The target is the toxin RelE from Gammaproteobacteria, possibly just one domain of it.

Target sequence: MFSANIIRAAFKELSKLPVGLKVSMIEAIEELEAAGTDLKEPKVRDIGNGLKELRVNASEGIARGFFFFAVGQQFYVVHILQKKTQKTPKKSLDLANQRMKEIKRSLNNV

Starting nanobody (VHH), numbered sequentially along the chain: QVQLVESGGGLVQAGGSLRLSCAASGSLSNTRRRGWYRQAPGKQRELVAAIFRSGIIAYADSVKGRFTLSRDNAKNTVYLQMNSLKPEDTAVYYCNVRRRRDYWGQGTQVTVSS

Co-folded model of the target and the binder:
Amino acid sequence: MFSANIIRAAFKELSKLPVGLKVSMIEAIEELEAAGTDLKEPKVRDIGNGLKELRVNASEGIARGFFFFAVGQQFYVVHILQKKTQKTPKKSLDLANQRMKEIKRSLNNV
Amino acid sequence: QVQLVESGGGLVQAGGSLRLSCAASGSLSNTRRRGWYRQAPGKQRELVAAIFRSGIIAYADSVKGRFTLSRDNAKNTVYLQMNSLKPEDTAVYYCNVRRRRDYWGQGTQVTVSS
């Protein structure tokens, strides 16, 4: 069983989702806690360089949660967005990658 | 199995408050969420508030700032404090526990008069 770490910036993004997408995202994160690396396509997509995408939908549309696995059976949720289109914007991918790098640097400073 | 007992419903004037309670018994291990849904006549059941295993609480937009969900783990009880009640809050309120499946209470009527 993995431990979820929702960084503060991602928690703010989660809080802004419509309630149906918020519930679906929280339930998906909890499913990821239980299944860990066993959770696969179509629910989880590999973005590259360790970054992964958690995919949810509800009556309000589609949302994505970006996360990466860390040592000690943990994962970090670094960015959450509600999608207006089928493609994830480059801006969101860049933000998620930037946040992942910042967290990895922080974890190595111990 | 899980059994749920709601209490605290009733008739109240607009602007008033009520506190709903939901005591749970039976097996609660691996509970994913607990909370409250409501259903007005002729409408679909809708989420009011839920607390997840993580401790995150979600509220419907229509009740944010007026309703507060809390829990007492020693009593296996969740509470819904409902302040600034409006006639549109009139509904049957159902306690919910989600494990592998959803468990529901019998419902408690809340009626808000103008």

Every structure and binding outcome here is a computed prediction, with no affinity measurement behind it.

The first mutant is p.Ala58Phe, in the binder's CDR2, where alanine rests against target Lys22. Predicted affinity is far lower, and the starting design remains the current lead. No reliable bound structure emerges, so the cause is uncertain, but a phenyl ring may be hard to accommodate where a methyl group sat.

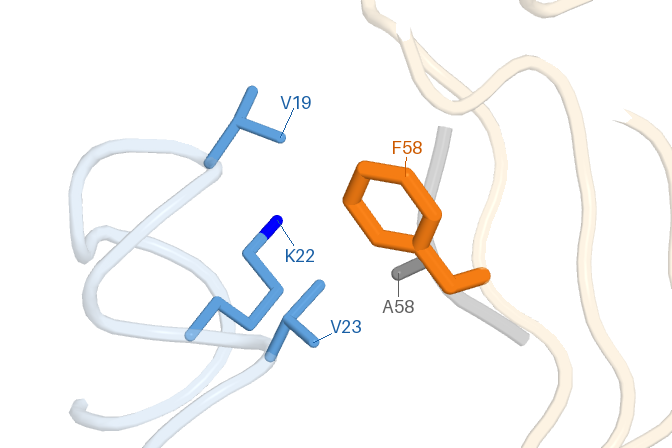
Binder p.Ala58Phe near target Val19, Lys22 and Val23, with the old side chain in gray, the new one in orange and target residues in blue. Each close-up shows one of several predicted models, with close polar atoms joined by dashes; the text follows the consensus of the predictions, so the two can differ.

Also in CDR2, p.Ile56Phe replaces an isoleucine that lies against target Phe11 and Ile26. This is predicted to diminish binding sharply and is dropped. The complex cannot be modelled with confidence. Both side chains are hydrophobic, so shape is the likelier problem: a flat, larger ring may not fit where the branched chain did.

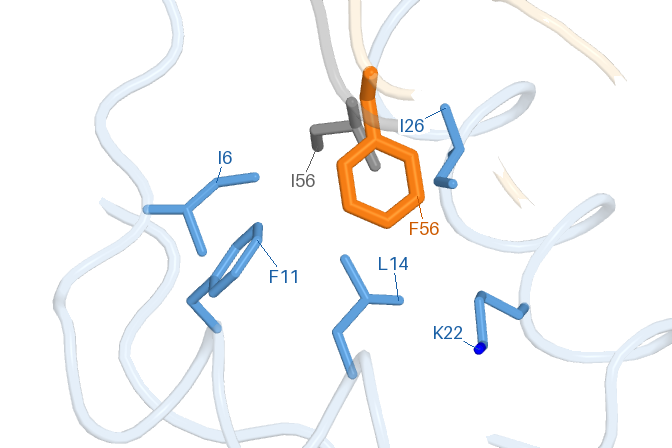
Binder p.Ile56Phe with target Ile6, Phe11, Leu14, Lys22 and Ile26.

In CDR1, p.Arg32Lys changes an arginine that only grazes target Glu27 and Glu30. Predicted affinity is essentially unchanged, so arginine stays. Lysine makes just a marginal contact with Glu30. Swapping one positive side chain for another probably matters little when neither is firmly engaged.

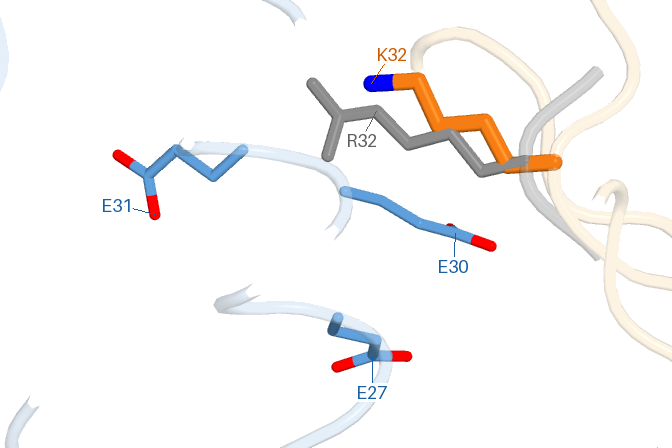
Binder p.Arg32Lys beside target Glu27, Glu30 and Glu31.

The replacement p.Arg99Met is in CDR3, at an arginine with no lasting contact with RelE. It makes no real difference to predicted binding and is not kept. Methionine does not engage the target either, which suggests that the charge here contributes little.

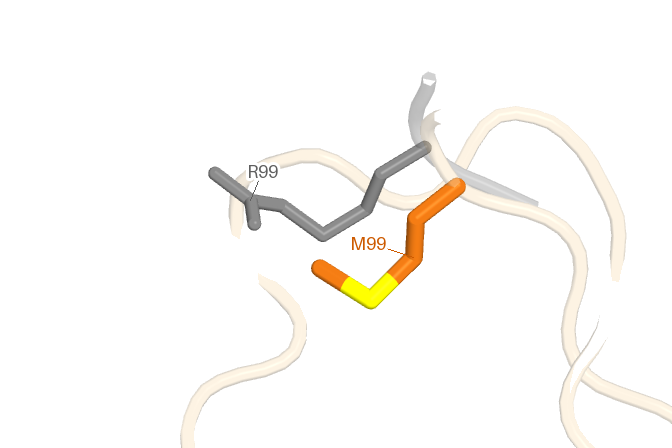
Binder p.Arg99Met, with no target residue near enough to draw.

Back in CDR2, p.Arg53Ile alters a residue linked to target Glu30 by a backbone hydrogen bond. The predicted affinity drops steeply, and the current lead is unchanged. There is no trustworthy pose to inspect. A backbone bond does not need a particular side chain, but beta-branched isoleucine might distort the loop that presents it, and losing a positive charge near a glutamate could add to the cost.

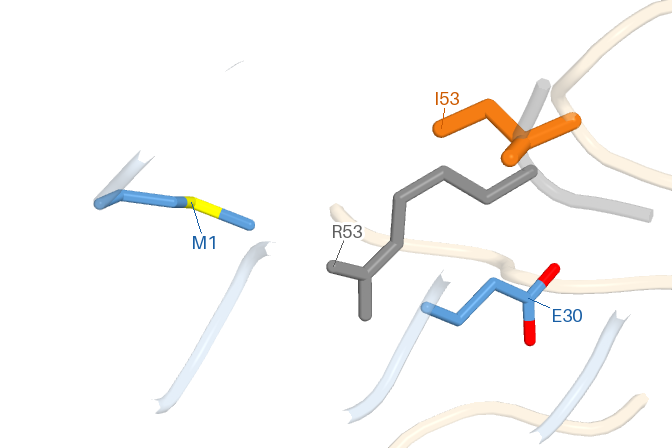
Binder p.Arg53Ile with target Met1 and Glu30.

Its neighbor is the subject of p.Phe52Met. The phenylalanine lies across Val23, Ile26, Glu27 and Glu30 on a target helix. This replacement is predicted to boost binding greatly, and the mutant becomes the current lead.

Met52 keeps the contacts with Val23, Ile26 and Glu27 but gives up Glu30. Meanwhile binder Arg33 now presses against Val23 and Glu27, and framework Leu47 reaches Val23. A plausible reading is that a slimmer, flexible side chain still covers the hydrophobic patch while letting the surrounding residues settle closer.

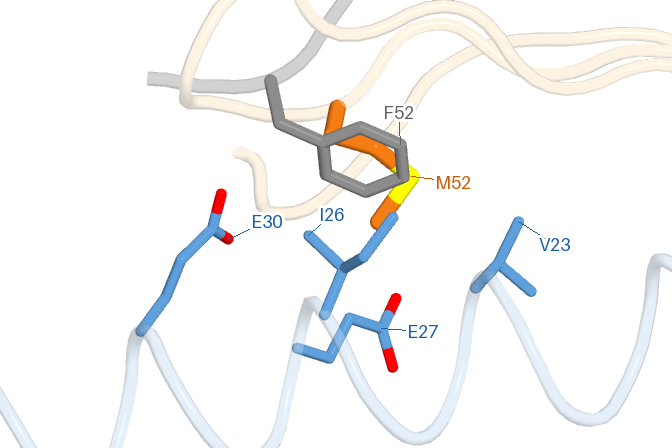
Binder p.Phe52Met against target Val23, Ile26, Glu27 and Glu30.

On the Met52 background comes p.Arg33His, in CDR1. The arginine contacts target Val23 and Glu27 and forms a salt bridge with the latter. Predicted affinity is higher, so His33 joins Met52 in the current lead.

Histidine still sits against Val23 and now hydrogen-bonds to Glu27. Next door, binder Arg32 comes to lie against Glu27 and forms its own salt bridge with it. The shorter residue seems to make room for its neighbor, so giving up a salt bridge can pay when another side chain takes over the job.

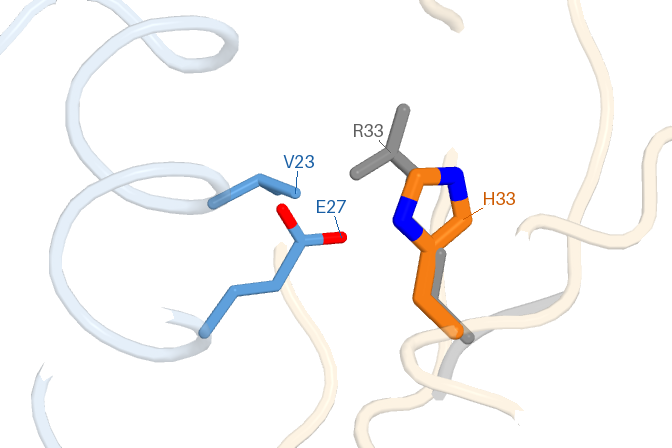
Binder p.Arg33His with target Val23 and Glu27.

With p.Arg53Lys, the change falls on a CDR2 arginine that now only brushes target Glu30. Predicted binding holds about level, and Arg53 is retained. Lysine makes the same faint contact. Set beside the isoleucine result, this suggests that a long, flexible, positive residue suits the position, although the two were tested in different backgrounds.

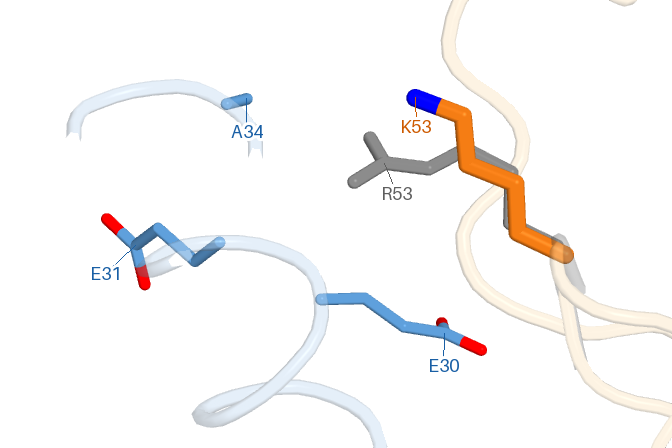
Binder p.Arg53Lys near target Glu30, Glu31 and Ala34.

The mutant p.Arg99Gln revisits the CDR3 arginine that has no consistent partner on the target. Affinity is predicted to stay much the same, and the current lead stands. Glutamine finds no partner either. With both a hydrophobic and a neutral polar residue tolerated, position 99 appears to lie outside the working interface.

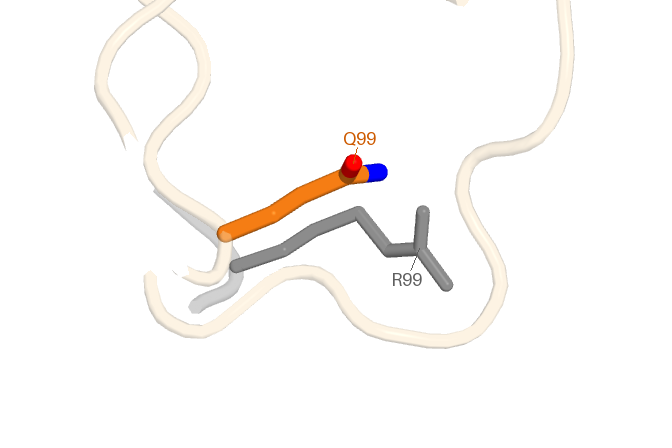
Binder p.Arg99Gln, with no target residue within drawing range.

One step along CDR3, p.Arg98Gly removes an arginine that, in the current lead, forms a salt bridge with target Glu27. A large fall in predicted affinity rules it out. The model no longer places the nanobody reliably. Loss of the charge pair is the likely cause, and glycine may also loosen the loop.

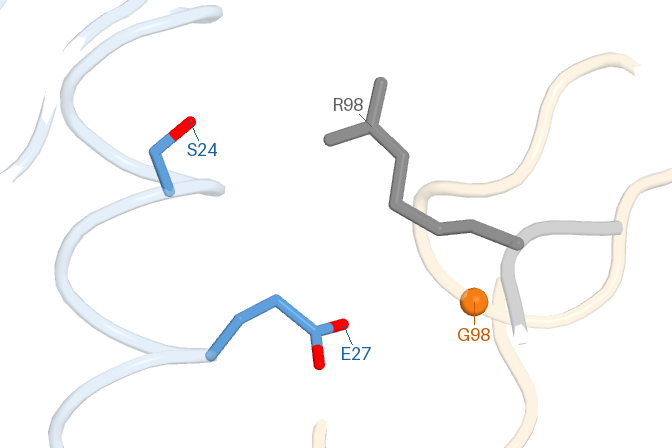
Binder p.Arg98Gly with target Ser24 and Glu27.

At the same position, p.Arg98Tyr puts an aromatic side chain in place of that bridge to Glu27. It too is predicted to diminish binding severely, so Arg98 stays.

Tyrosine hardly reaches Glu27, and the surrounding contacts shift. Binder Arg32 trades its salt bridge with Glu27 for one with target Glu31, and Met52 loses touch with Glu27, while His33 gains a close contact with it. Since neither a tiny nor a bulky neutral residue substitutes, arginine's charge and reach probably help organize this whole cluster.

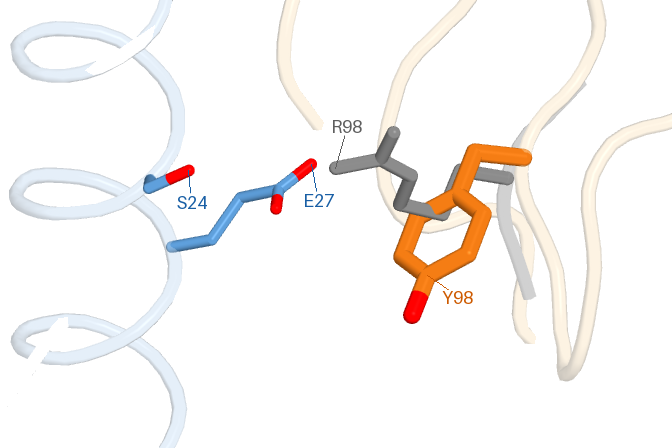
Binder p.Arg98Tyr with target Ser24 and Glu27.

In CDR1, p.Arg32Gly strips away the side chain that now lies along target Glu27 and pairs with its charge. Predicted affinity is much lower, and the replacement is discarded. No dependable complex is obtained, but glycine can supply neither the salt bridge nor the surface contact. The earlier tolerance of lysine does not conflict with this, since that swap kept the charge and came before Arg32 was closely engaged.

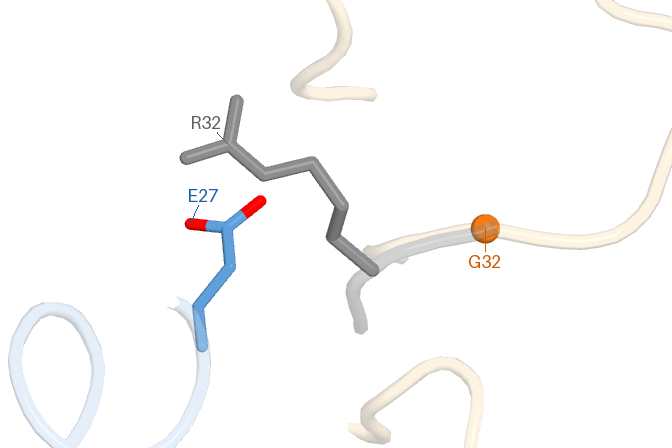
Binder p.Arg32Gly beside target Glu27.

The replacement p.Met52Leu acts on the CDR2 methionine covering target Val23, Ile26 and Glu27. The prediction shows no appreciable change in binding, and Met52 remains in the current lead. Leucine touches the same residues. What seems to matter is a medium-sized, nonaromatic hydrophobic side chain, with no special need for sulfur.

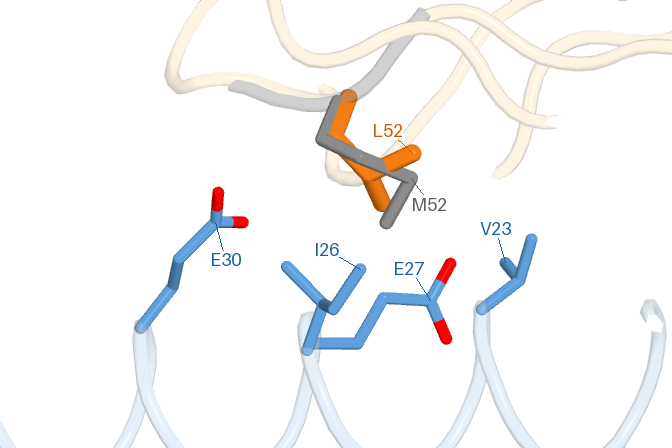
Binder p.Met52Leu against target Val23, Ile26, Glu27 and Glu30.

Now p.Ala58Phe is tested on the Met52 and His33 background, where the CDR2 alanine makes only glancing contact with target Val19, Lys22 and Val23. Predicted affinity is lower, so alanine is kept.

This time there is a pose to examine. The ring settles against Lys22, Val23 and Ile26, and binder Leu47 picks up target Gly20. However, Arg32 loses its salt bridge to Glu27, and binder Ser54 loses its hydrogen bonds to Glu30. The extra bulk appears to shift the nanobody, buying local contact at the expense of polar interactions farther along the helix.

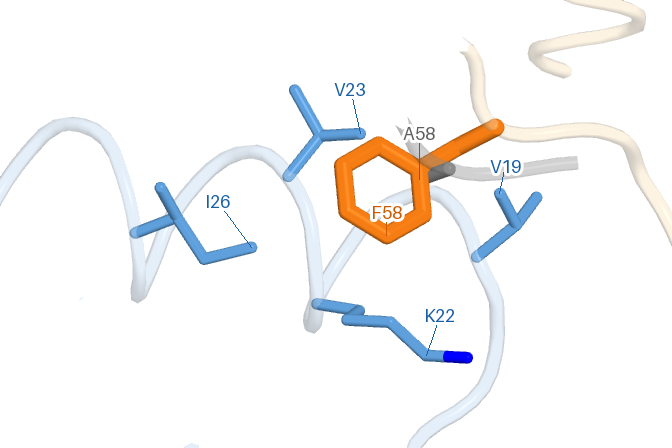
Binder p.Ala58Phe with target Val19, Lys22, Val23 and Ile26.

Returning to CDR1, p.Arg32Tyr exchanges the arginine that both leans on and salt-bridges target Glu27. This is predicted to diminish binding, and the current lead is retained. Tyrosine preserves the close contact with Glu27 but cannot form the charge pair. The loss is smaller than with glycine, suggesting that both the body of the side chain and its charge contribute.

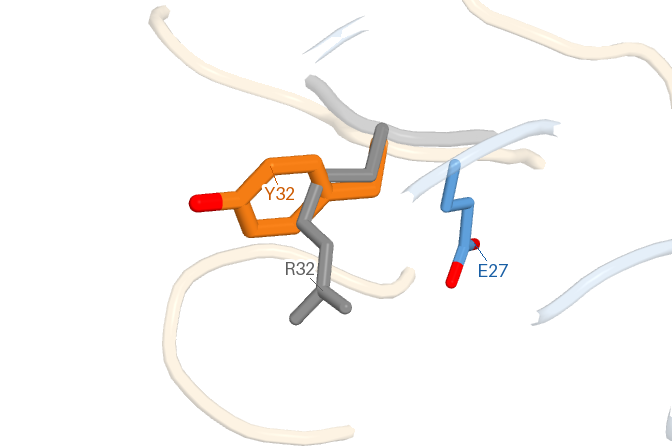
Binder p.Arg32Tyr beside target Glu27.

In CDR2, p.Ser54Ala removes the hydroxyl from a serine that hydrogen-bonds to target Glu30, with both backbone and side chain involved. Predicted affinity goes down, so Ser54 stays. Alanine is left in only faint contact with Glu30. Because the backbone bond disappears too, the hydroxyl may help hold this part of the loop against the glutamate.

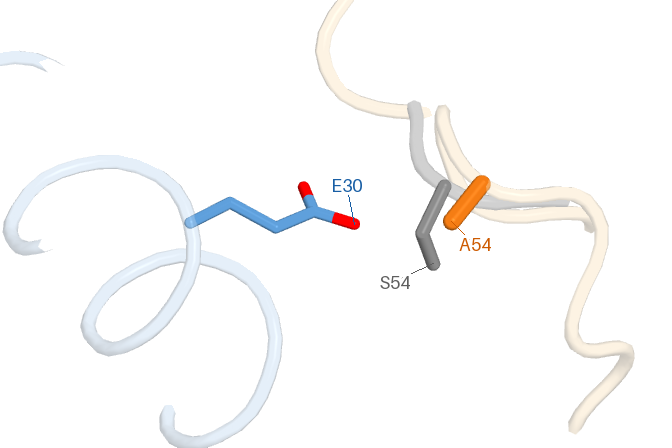
Binder p.Ser54Ala with target Glu30.

The mutant p.Met52His places an imidazole ring where CDR2 methionine meets target Val23, Ile26 and Glu27. It is predicted to diminish binding drastically and is not adopted. The model gives no convincing bound arrangement. A rigid, polar ring is probably a poor match for valine and isoleucine, consistent with methionine and leucine both doing better here than either ring.

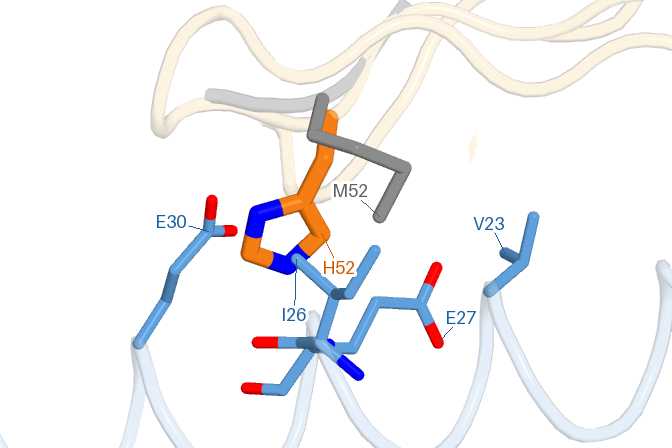
Binder p.Met52His, overlaid on the earlier design's pose, with target Val23, Ile26, Glu27 and Glu30.

The best design overall is p.Arg33His/p.Phe52Met. Its predicted affinity is far higher than that of the starting nanobody, though the modelled interface carries only moderate confidence.

Final sequence: QVQLVESGGGLVQAGGSLRLSCAASGSLSNTRHRGWYRQAPGKQRELVAAIMRSGIIAYADSVKGRFTLSRDNAKNTVYLQMNSLKPEDTAVYYCNVRRRRDYWGQGTQVTVSS

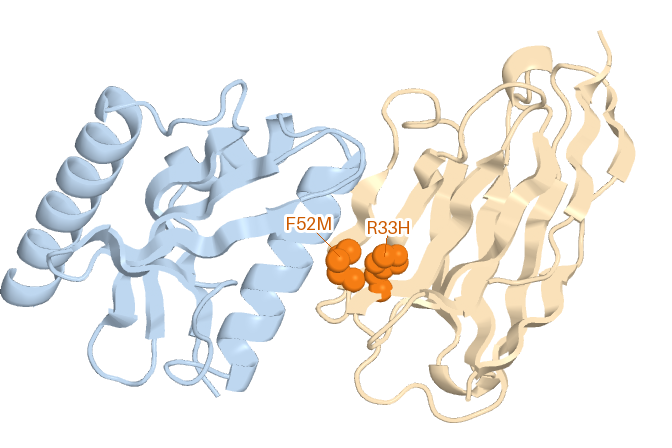
The whole final complex, with RelE in pale blue, the nanobody in pale orange and the changed side chains, His33 and Met52, as orange spheres.

The predictions favor a binder that covers the hydrophobic face of the RelE helix at Val19, Val23 and Ile26 without crowding it. Binder position 52 does best with methionine or leucine. It is supported by Leu47 against target Val19 and Val23, and by Ile56 against target Ile26, while position 58 is better left small.

Along the acidic part of the helix, the predictions favor charged and hydrogen-bonding partners. Target Glu27 is the hub, taking salt bridges from binder Arg32 and Arg98 and a hydrogen bond from the compact His33. Target Glu30 pairs with the binder's Ser54. Binder position 53 accepts arginine or lysine, and position 99 tolerates both replacements tried. Framework Lys64 still sits near the similarly charged target Lys22, a possible repulsion that no mutant tested.

On these predictions, avoid the rings tried at binder positions 52, 56 and 58, isoleucine at 53, removal of the Ser54 hydroxyl, and neutral replacements for Arg32 or Arg98.